A surface that mixes oily side chains with charged ones poses a chemical problem: a binder must cover the former without stranding the latter away from water or a partner. Here that surface is a largely helical site on holo-[acyl-carrier-protein] synthase from Acholeplasma laidlawii, and the binder is a nanobody. Nothing has been measured in an assay; all structures and effects on binding are a model's predictions.

Target: MIHAIGTDLVELERIKSIGIDRFKDKILNEDEKNEYAKINHENRKLTYLAGRFAVKESLFKCFKAGDKTANYKDFSVLNDSVGAPYVVSKHTSDFVVHITISHTNLYAIAFVVLETKV

Starting nanobody: ELQLVESGGGLVQAGGSLTVSCAASGDTSGDYNMGWSRQAPGKERELVAEISFIGRISYADTVKGRFTISRDNAKNTLYLQMNSLKPEDTAMYYCAASENPVSVGDWHWGQGTQVTVSG

Modelled complex:
């Protein structure tokens, strides 16, 4: 059963305005930073950050204010062995979490579905 | 420790304009979401405007088109420009800041500045 849906659209220029390294340090935890460190191209660093931020913002929209206190680093948004993104977090342990990420040169978007476990 | 001090409140005629300010001091090194809430007598506190650390701005429907939030990071100051004021806008206005994205309990609050709109 679908519990909640969230989406978020992120302008890449806003991340550039903060600074890529500063933004990375705000939103990524250590597991995500290990993935990030393997990226060689600046544009791919930017889209990685935008995608992870969009997923985390989408997850926050799935939770009501006051139901859970969450920081960006409480969610690990990682790639599996075939490159598909997935989420690990104490805040999602009661759910099956489905995510997808898409981007252009200007925007990243994420879509998140929280599904109750059977 | 982050400290927030509001100023600029006062008495204004309906249809008038007023700008309230919030000076941040102390531990200002963080990337804060900042906003303005208001509380009228006998009512619950209402978030009226917010600017996120990434620069996204949102407004309550009751103030859209009339209020403008802005931030001067060099001065560590948050502003709320209020135009076309109505008696219903009479309230204590509070500045707020949080490092966390969505939690009322994590906000740092100021002491407030009174805005009174006479009809």
């Amino acid at each position: 059963m679908i519990h909640a849906i969230g989406t978020d659209l992120v302008e890449l220029e806003r991340i550039k305005s903060i600074g890529i390294d500063r933004f990375k340090d705000k939103i990524l935890n250590e597991d995500e930073k290990n993935e990030y460190a393997k990226i060689n191209h600046e544009n791919r660093k930017l889209t990685y950050l935008a995608g992870r931020f969009a997923v985390k913002e989408s997850l926050f929209k799935c939770f009501k204010a006051g139901d859970k206190t969450a920081n960006y680093k409480d969610f690990s948004v990682l790639n599996d062995s075939v490159g598909a993104p997935y989420v690990v977090s104490k805040h999602t342990s009661d759910f099956v979490v489905h995510i997808t990420i898409s981007h252009t040169n200007l925007y990243a978007i994420a879509f998140v579905v929280l599904e109750t476990k059977v | 420790e982050l400290q927030l001090v509001e100023s600029g409140g006062g008495l204004v005629q309906a249809g008038g304009s007023l700008t309230v300010s919030c000076a941040a001091s102390g531990d200002t090194s963080g990337d804060y979401n900042m906003g303005w809430s208001r509380q009228a007598p006998g009512k619950e506190r209402e978030l009226v405007a917010e600017i996120s650390f990434i620069g996204r701005i949102s407004y309550a429907d009751t103030v859209k088109g009339r209020f403008t939030i802005s931030r001067d990071n060099a001065k560590n100051t948050l502003y709320l420009q209020m135009n076309s004021l109505k008696p219903e806008d009479t309230a204590m206005y509070y500045c707020a800041a949080s490092e966390n994205p969505v939690s009322v309990g994590d906000w740092h609050w100021g002491q407030g500045t009174q805005v009174t709109v006479s009809g």

Numbering runs sequentially along each chain, without an antibody scheme. Initially, the nanobody's CDR2 loop sets F53 and I54 against target I18, F23 and F53 (both chains have an F53), while its R56 pairs with target D8 and E57. CDR1 meets target R22 and K26, and CDR3 rests P101 on target F60 and Y72. Each trial is compared with the baseline, the best design so far.

Trial 1, D31I/V102W, ranks better. The small valine only grazes target F60 and K68; tryptophan lies against both, reaches F63, and hydrogen-bonds to the target backbone at K68 and A70. Position 31 gives up its salt bridge to target R22, and a shifted pose brings binder S29 and Y32 onto target K26. The larger ring plausibly drives the gain, though neither mutation is tested alone. Both enter the baseline.

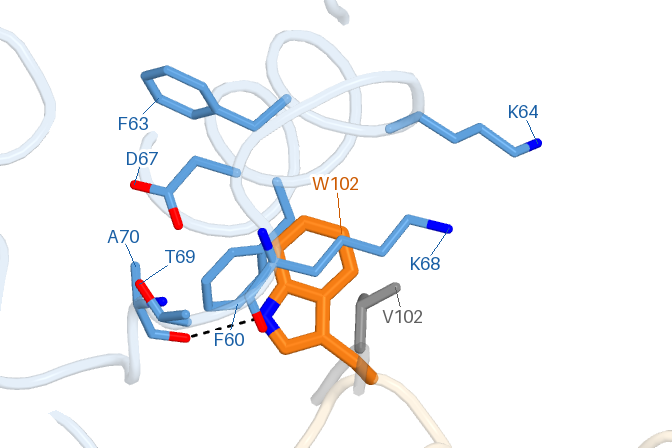
V102W near target F60, F63, K68 and A70, with the old side chain gray, the new one orange and target residues blue. The close-ups each come from a single predicted structure, whose polar contacts are dashed; a bond that most other predictions lack is treated as absent in the text.

Trial 2, S29E/F53W/I54R/W102L, is far less likely to bind, by the model. No reliable complex emerges, so only the old contacts offer clues. Arginine brings charge where I54 lies against target R14 and hydrophobic side chains, and both F53 and W102 are replaced. The blame cannot be divided, and the baseline stands.

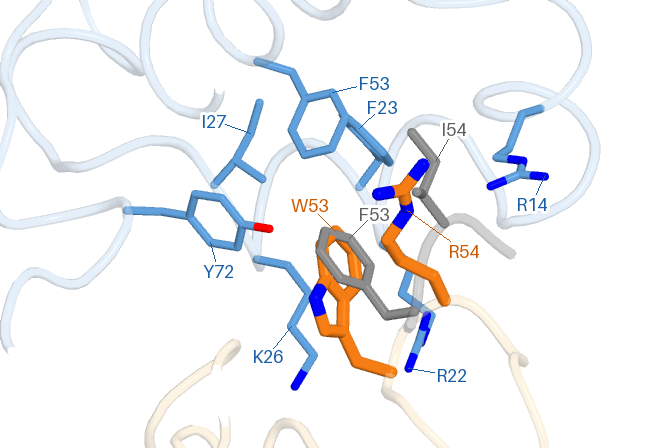
F53W and I54R with target R14, F23, F53 and Y72.

Trial 3, Y32L/W102L, ranks worse and is discarded. Binder Y32 hydrogen-bonds to the target's K26 backbone and touches K26, N71 and Y72; leucine keeps only Y72. L102 retains target F60 but loses F63 and the bonds to the K68 and A70 backbone. Leucine seems to lack the reach and polar groups of these rings.

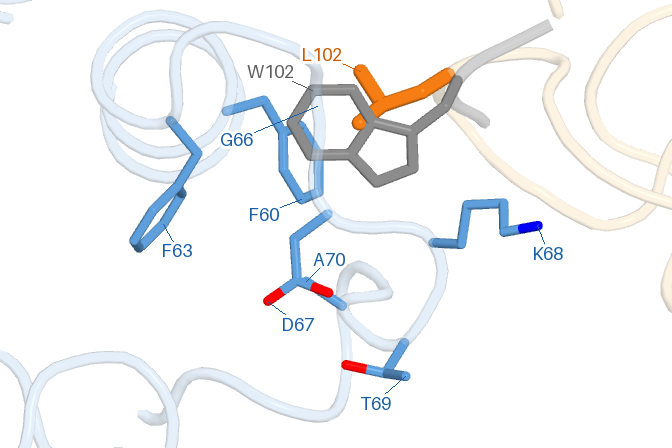
W102L beside target F60, F63, K68 and A70.

Trial 4, F53L/P101L, is predicted to bind far more weakly and is dropped. In the baseline, binder F53 nestles among target F23, K26, I27, F53 and Y72, while P101 meets target F60, N71 and Y72. The mutant cannot be placed with confidence; losing a flat ring, the stiffness of proline, or both could be responsible.

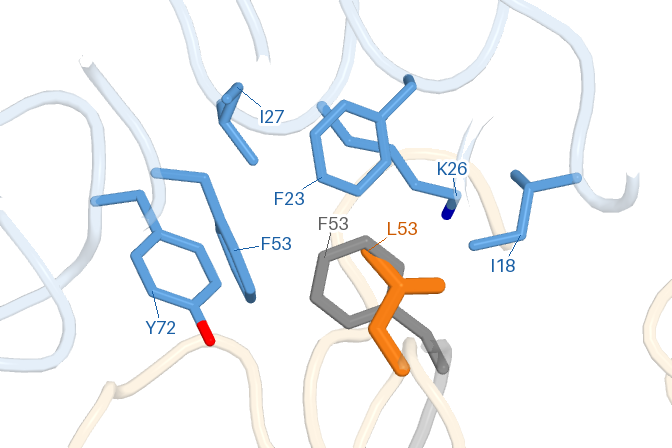
F53L among target F23, I27, F53 and Y72.

With G30S/E99S/N100T/D106P, trial 5 is more likely to bind, by the model. The new side chains do little directly: S30 skims target K26, S99 and T100 skim target N71, and P106 has no lasting partner. Position 99 even loses a backbone hydrogen bond to N71. Elsewhere, binder W102 gains target E57 but loses F63. The contacts do not explain the gain, which might reflect loop shape. All four mutations are kept.

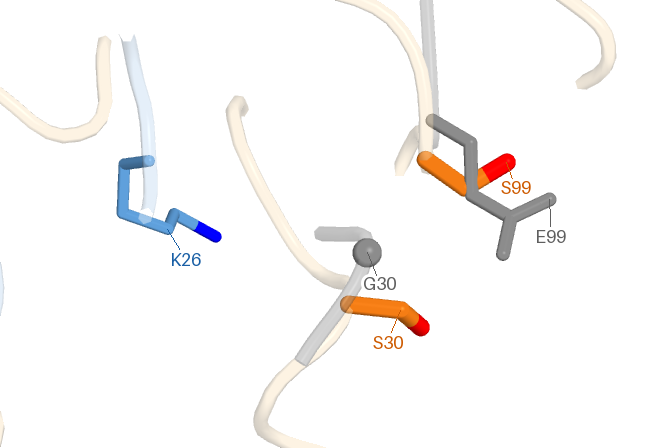
E99S and G30S, shown with target K26.

Trial 6, S99Y/P101F, ranks far worse and is set aside. F101 adds target F60 and F75 to proline's partners, and Y99 makes a backbone hydrogen bond to target N71. However, binder F53 loses target F53 and Y72. Added bulk in CDR3 may unseat CDR2, so a local gain needs checking against the whole interface.

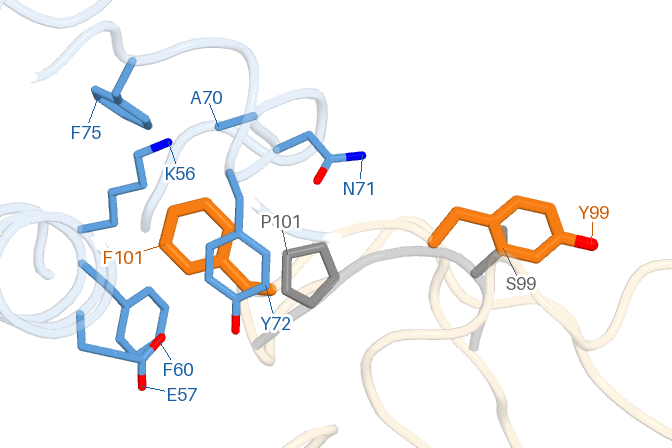
P101F and S99Y near target F60, N71, Y72 and F75.

Trial 7 applies Y32L/W102L to the present baseline, and predicted binding is far weaker. L32 loses the hydrogen bond to target K26. Whereas W102 touches target E57, F60 and A70 through Y72, L102 holds nothing consistently, and the pose moves. The pair is again rejected, its greater cost suggesting that neighboring residues matter.

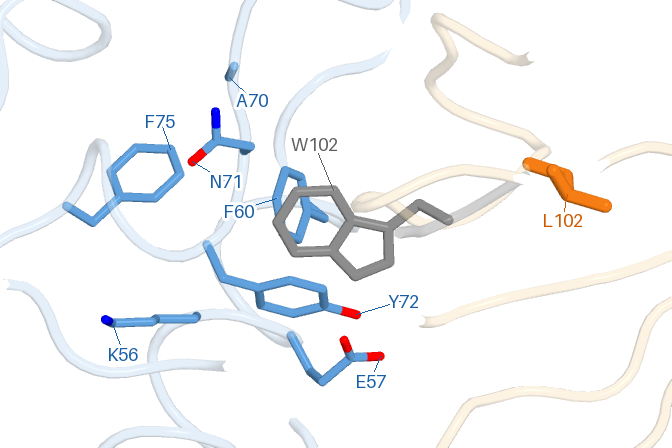
W102L with target E57, F60, A70, N71 and Y72.

In trial 8, S30T/Y32N ranks worse, leaving the baseline unchanged. Position 30 still only brushes target K26. N32 hydrogen-bonds to target K26 and N71 but no longer lies along the lysine, and binder F53 loses target F53 and Y72. The new polar bonds apparently cannot replace the ring's surface.

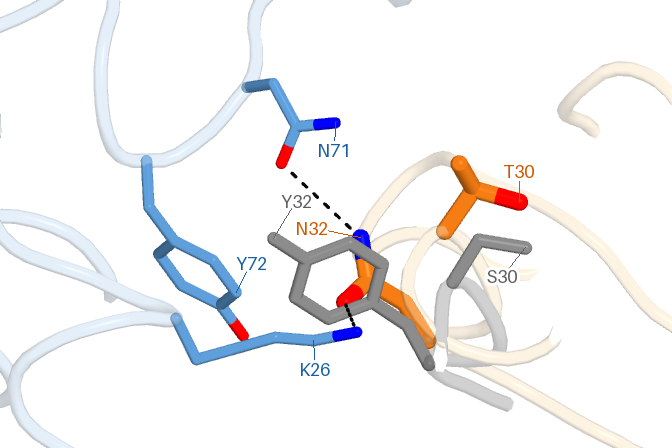
Y32N and S30T beside target K26, N71 and Y72.

Trial 9, S29D/V104D, is predicted to bind more tightly. Position 29 keeps its backbone hydrogen bond to target K26, while position 104 trades nonpolar contact with target F60 and K68 for a salt bridge to K68. Binder W102 also leaves target E57 and regains F63. Acids near these lysines plausibly help, though their shares are unknown. Both mutations join the baseline.

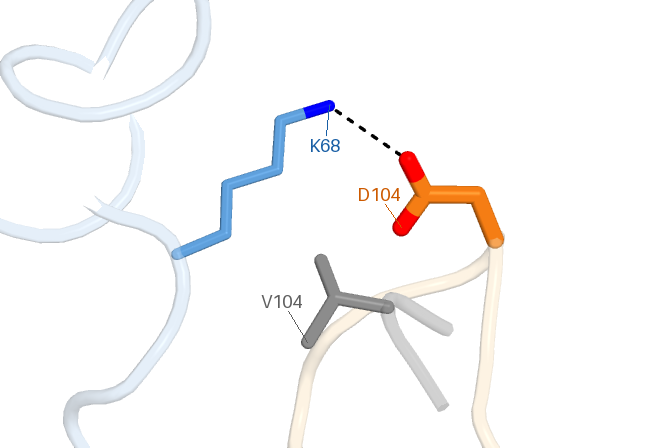
V104D beside target K68, with the old binder laid onto the new pose.

Trial 10, I31D/W102L, ranks far worse and is not kept. No dependable pose is available to inspect. Aspartate restores the starting residue at 31, while leucine removes the ring that spans target F60, F63 and K68. Earlier trials cast suspicion on W102L, but I31D may contribute.

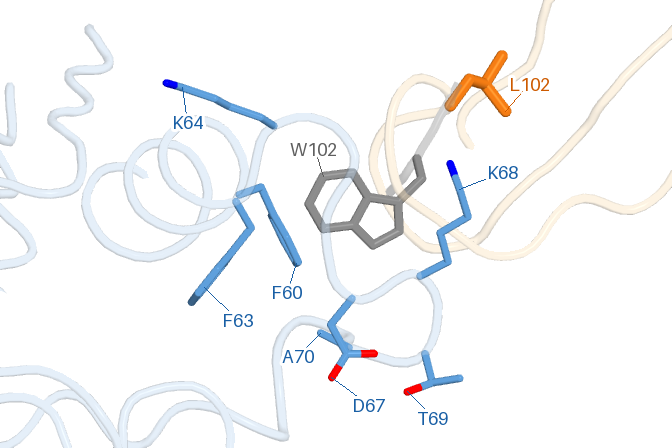
W102L near target F60, F63, K68 and A70.

Trial 11, Y32W/D104T, is less likely to bind, by the model, and is dropped. W32 still lies against target K26 and Y72 but lacks tyrosine's hydrogen bond to the K26 backbone. T104 touches target F60 and K68 without a salt bridge. Both positions keep contact while losing a polar interaction, which may explain the decline.

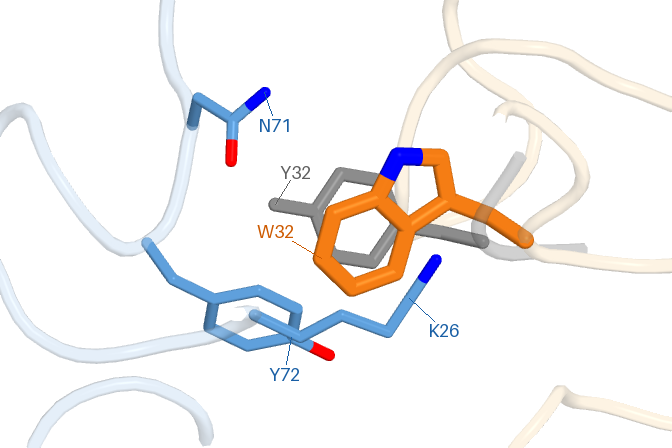
Y32W with target K26, N71 and Y72.

For trial 12, I54W/W102F, the model predicts far weaker binding, so the baseline holds. W54 adds target V10, I15 and I18, yet binder G55 and R56 lose their hydrogen bonds to target R14 and L9, perhaps pushed aside by its bulk. F102 keeps target F60 and K68 but loses F63 and the backbone bonds; its ring has no hydrogen-bond donor.

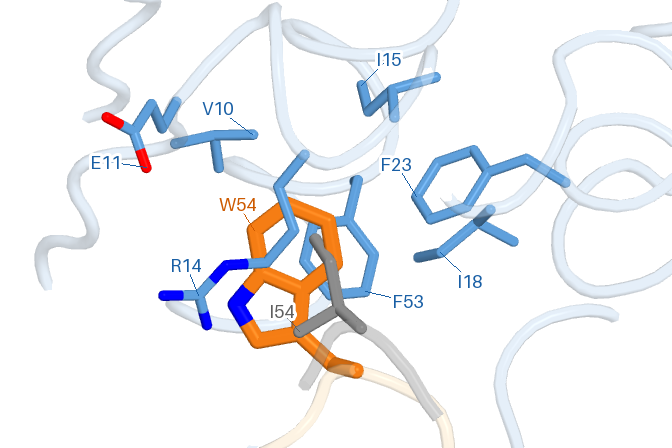
I54W among target V10, R14, I15, I18, F23 and F53.

Trial 13, Y32F/F53L/I54L/R56N, ranks far worse and is discarded. N56 hydrogen-bonds to target R14 but forfeits arginine's salt bridges to D8 and E57. F32 loses the bond to target K26, L53 loses target I27, F53 and Y72, and L54 no longer lies along target R14. Any of these losses could matter.

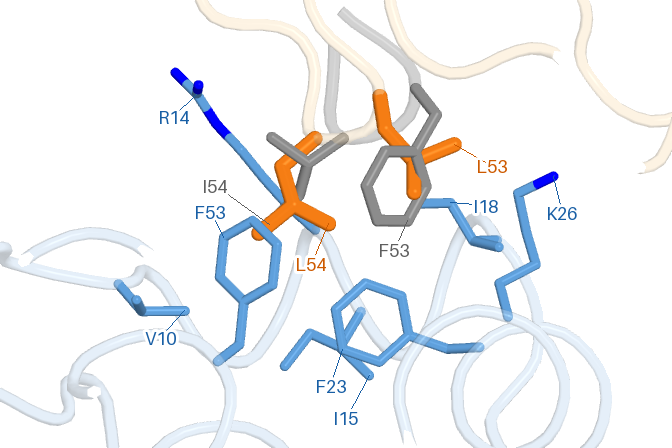
I54L and F53L near target R14, I18, F23 and F53.

Trial 14, D29Y/Y32E, is far less likely to bind, by the model, and is rejected. Y29 preserves the backbone bond to target K26. E32 forms a salt bridge with that lysine but surrenders tyrosine's hydrogen bond and its ring contacts with target K26 and Y72. A charge pair seems a poor substitute here, although removing the acid at 29 may also hurt.

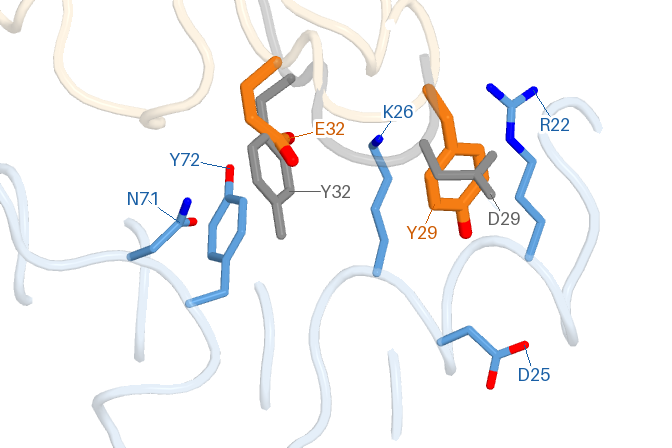
Y32E and D29Y with target R22, D25, K26 and Y72.

Trial 15, Y32L/F53W, ranks worse and is not carried forward. L32 again loses the bond to target K26. W53 gains target I18 and a hydrogen bond to Y72 but leaves target F53. Binder I54 slips off target R14 and F23, and binder R56 approaches the like-charged R14, suggesting that the larger ring disturbs CDR2.

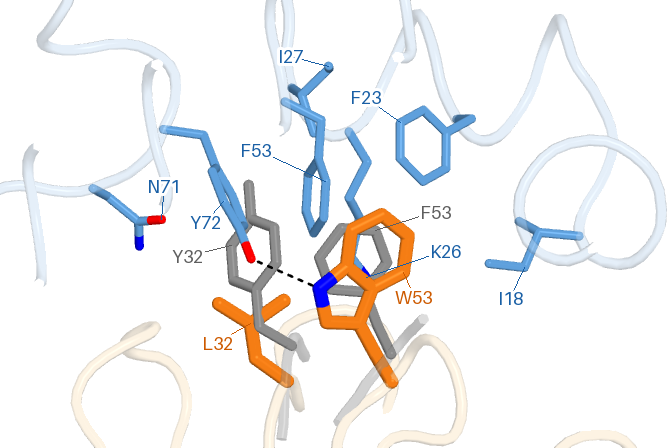
F53W and Y32L among target I18, F23, K26, F53 and Y72.

Trial 16, I54T/W102G, is predicted to bind far more weakly, and the baseline stays. T54 keeps its backbone bond to target R14 and touches I18 and F53, but loses F23. Glycine abandons all of tryptophan's contacts, and the salt bridge from binder D104 to target K68 disappears too. Both loops probably lose support.

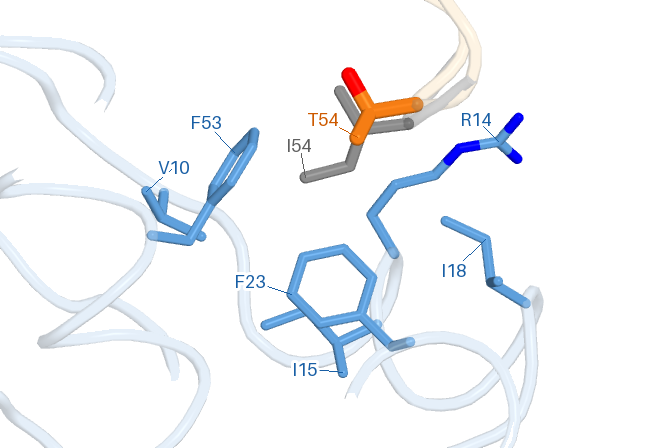
I54T beside target R14, I18, F23 and F53.

Trial 17, S99N/T100E, ranks worse and is set aside. N99 loses serine's backbone hydrogen bond to target N71, while position 100 goes from skimming N71 to resting on target T69. Binder P101 loses target F60, and W102 loses target F63 and its bond to the K68 backbone. These positions may act mainly by arranging their neighbors.

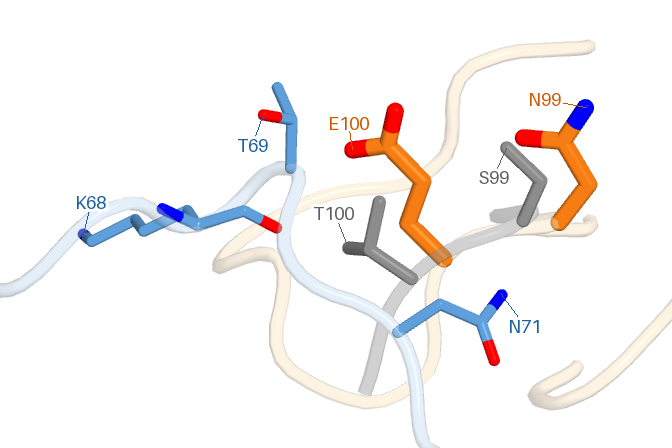
T100E and S99N near target K68, T69 and N71.

The best design overall is that of trial 9, carrying S29D/G30S/D31I/E99S/N100T/V102W/V104D/D106P. It ranks far better than the start, and its interface is predicted with moderate confidence.

Final nanobody: ELQLVESGGGLVQAGGSLTVSCAASGDTDSIYNMGWSRQAPGKERELVAEISFIGRISYADTVKGRFTISRDNAKNTLYLQMNSLKPEDTAMYYCAASSTPWSDGPWHWGQGTQVTVSG

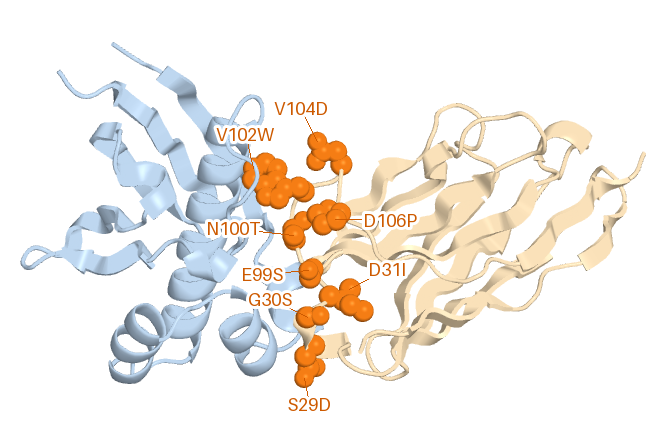
The final complex, with the target pale blue, the binder pale orange and side chains that differ from the start as orange spheres.

Since every trial combines mutations, the preferences of single positions remain inferences. In CDR1, the predictions favor tyrosine at 32, offering a ring for target K26 and Y72 and a hydrogen bond to the K26 backbone, supported by backbone bonds from binder positions 29 and 31. In CDR2, they favor phenylalanine at 53 and isoleucine at 54 against the hydrophobic patch around target F23, with arginine at 56 for target D8 and E57. In CDR3, they favor small polar residues at 99 and 100, proline at 101, tryptophan at 102 for target F60, F63 and the adjoining loop, and aspartate at 104 for target K68.

They disfavor designs that shrink binder W102, replace Y32, or crowd positions 53, 54 and 101 with larger rings, even when the new side chain gains contacts of its own.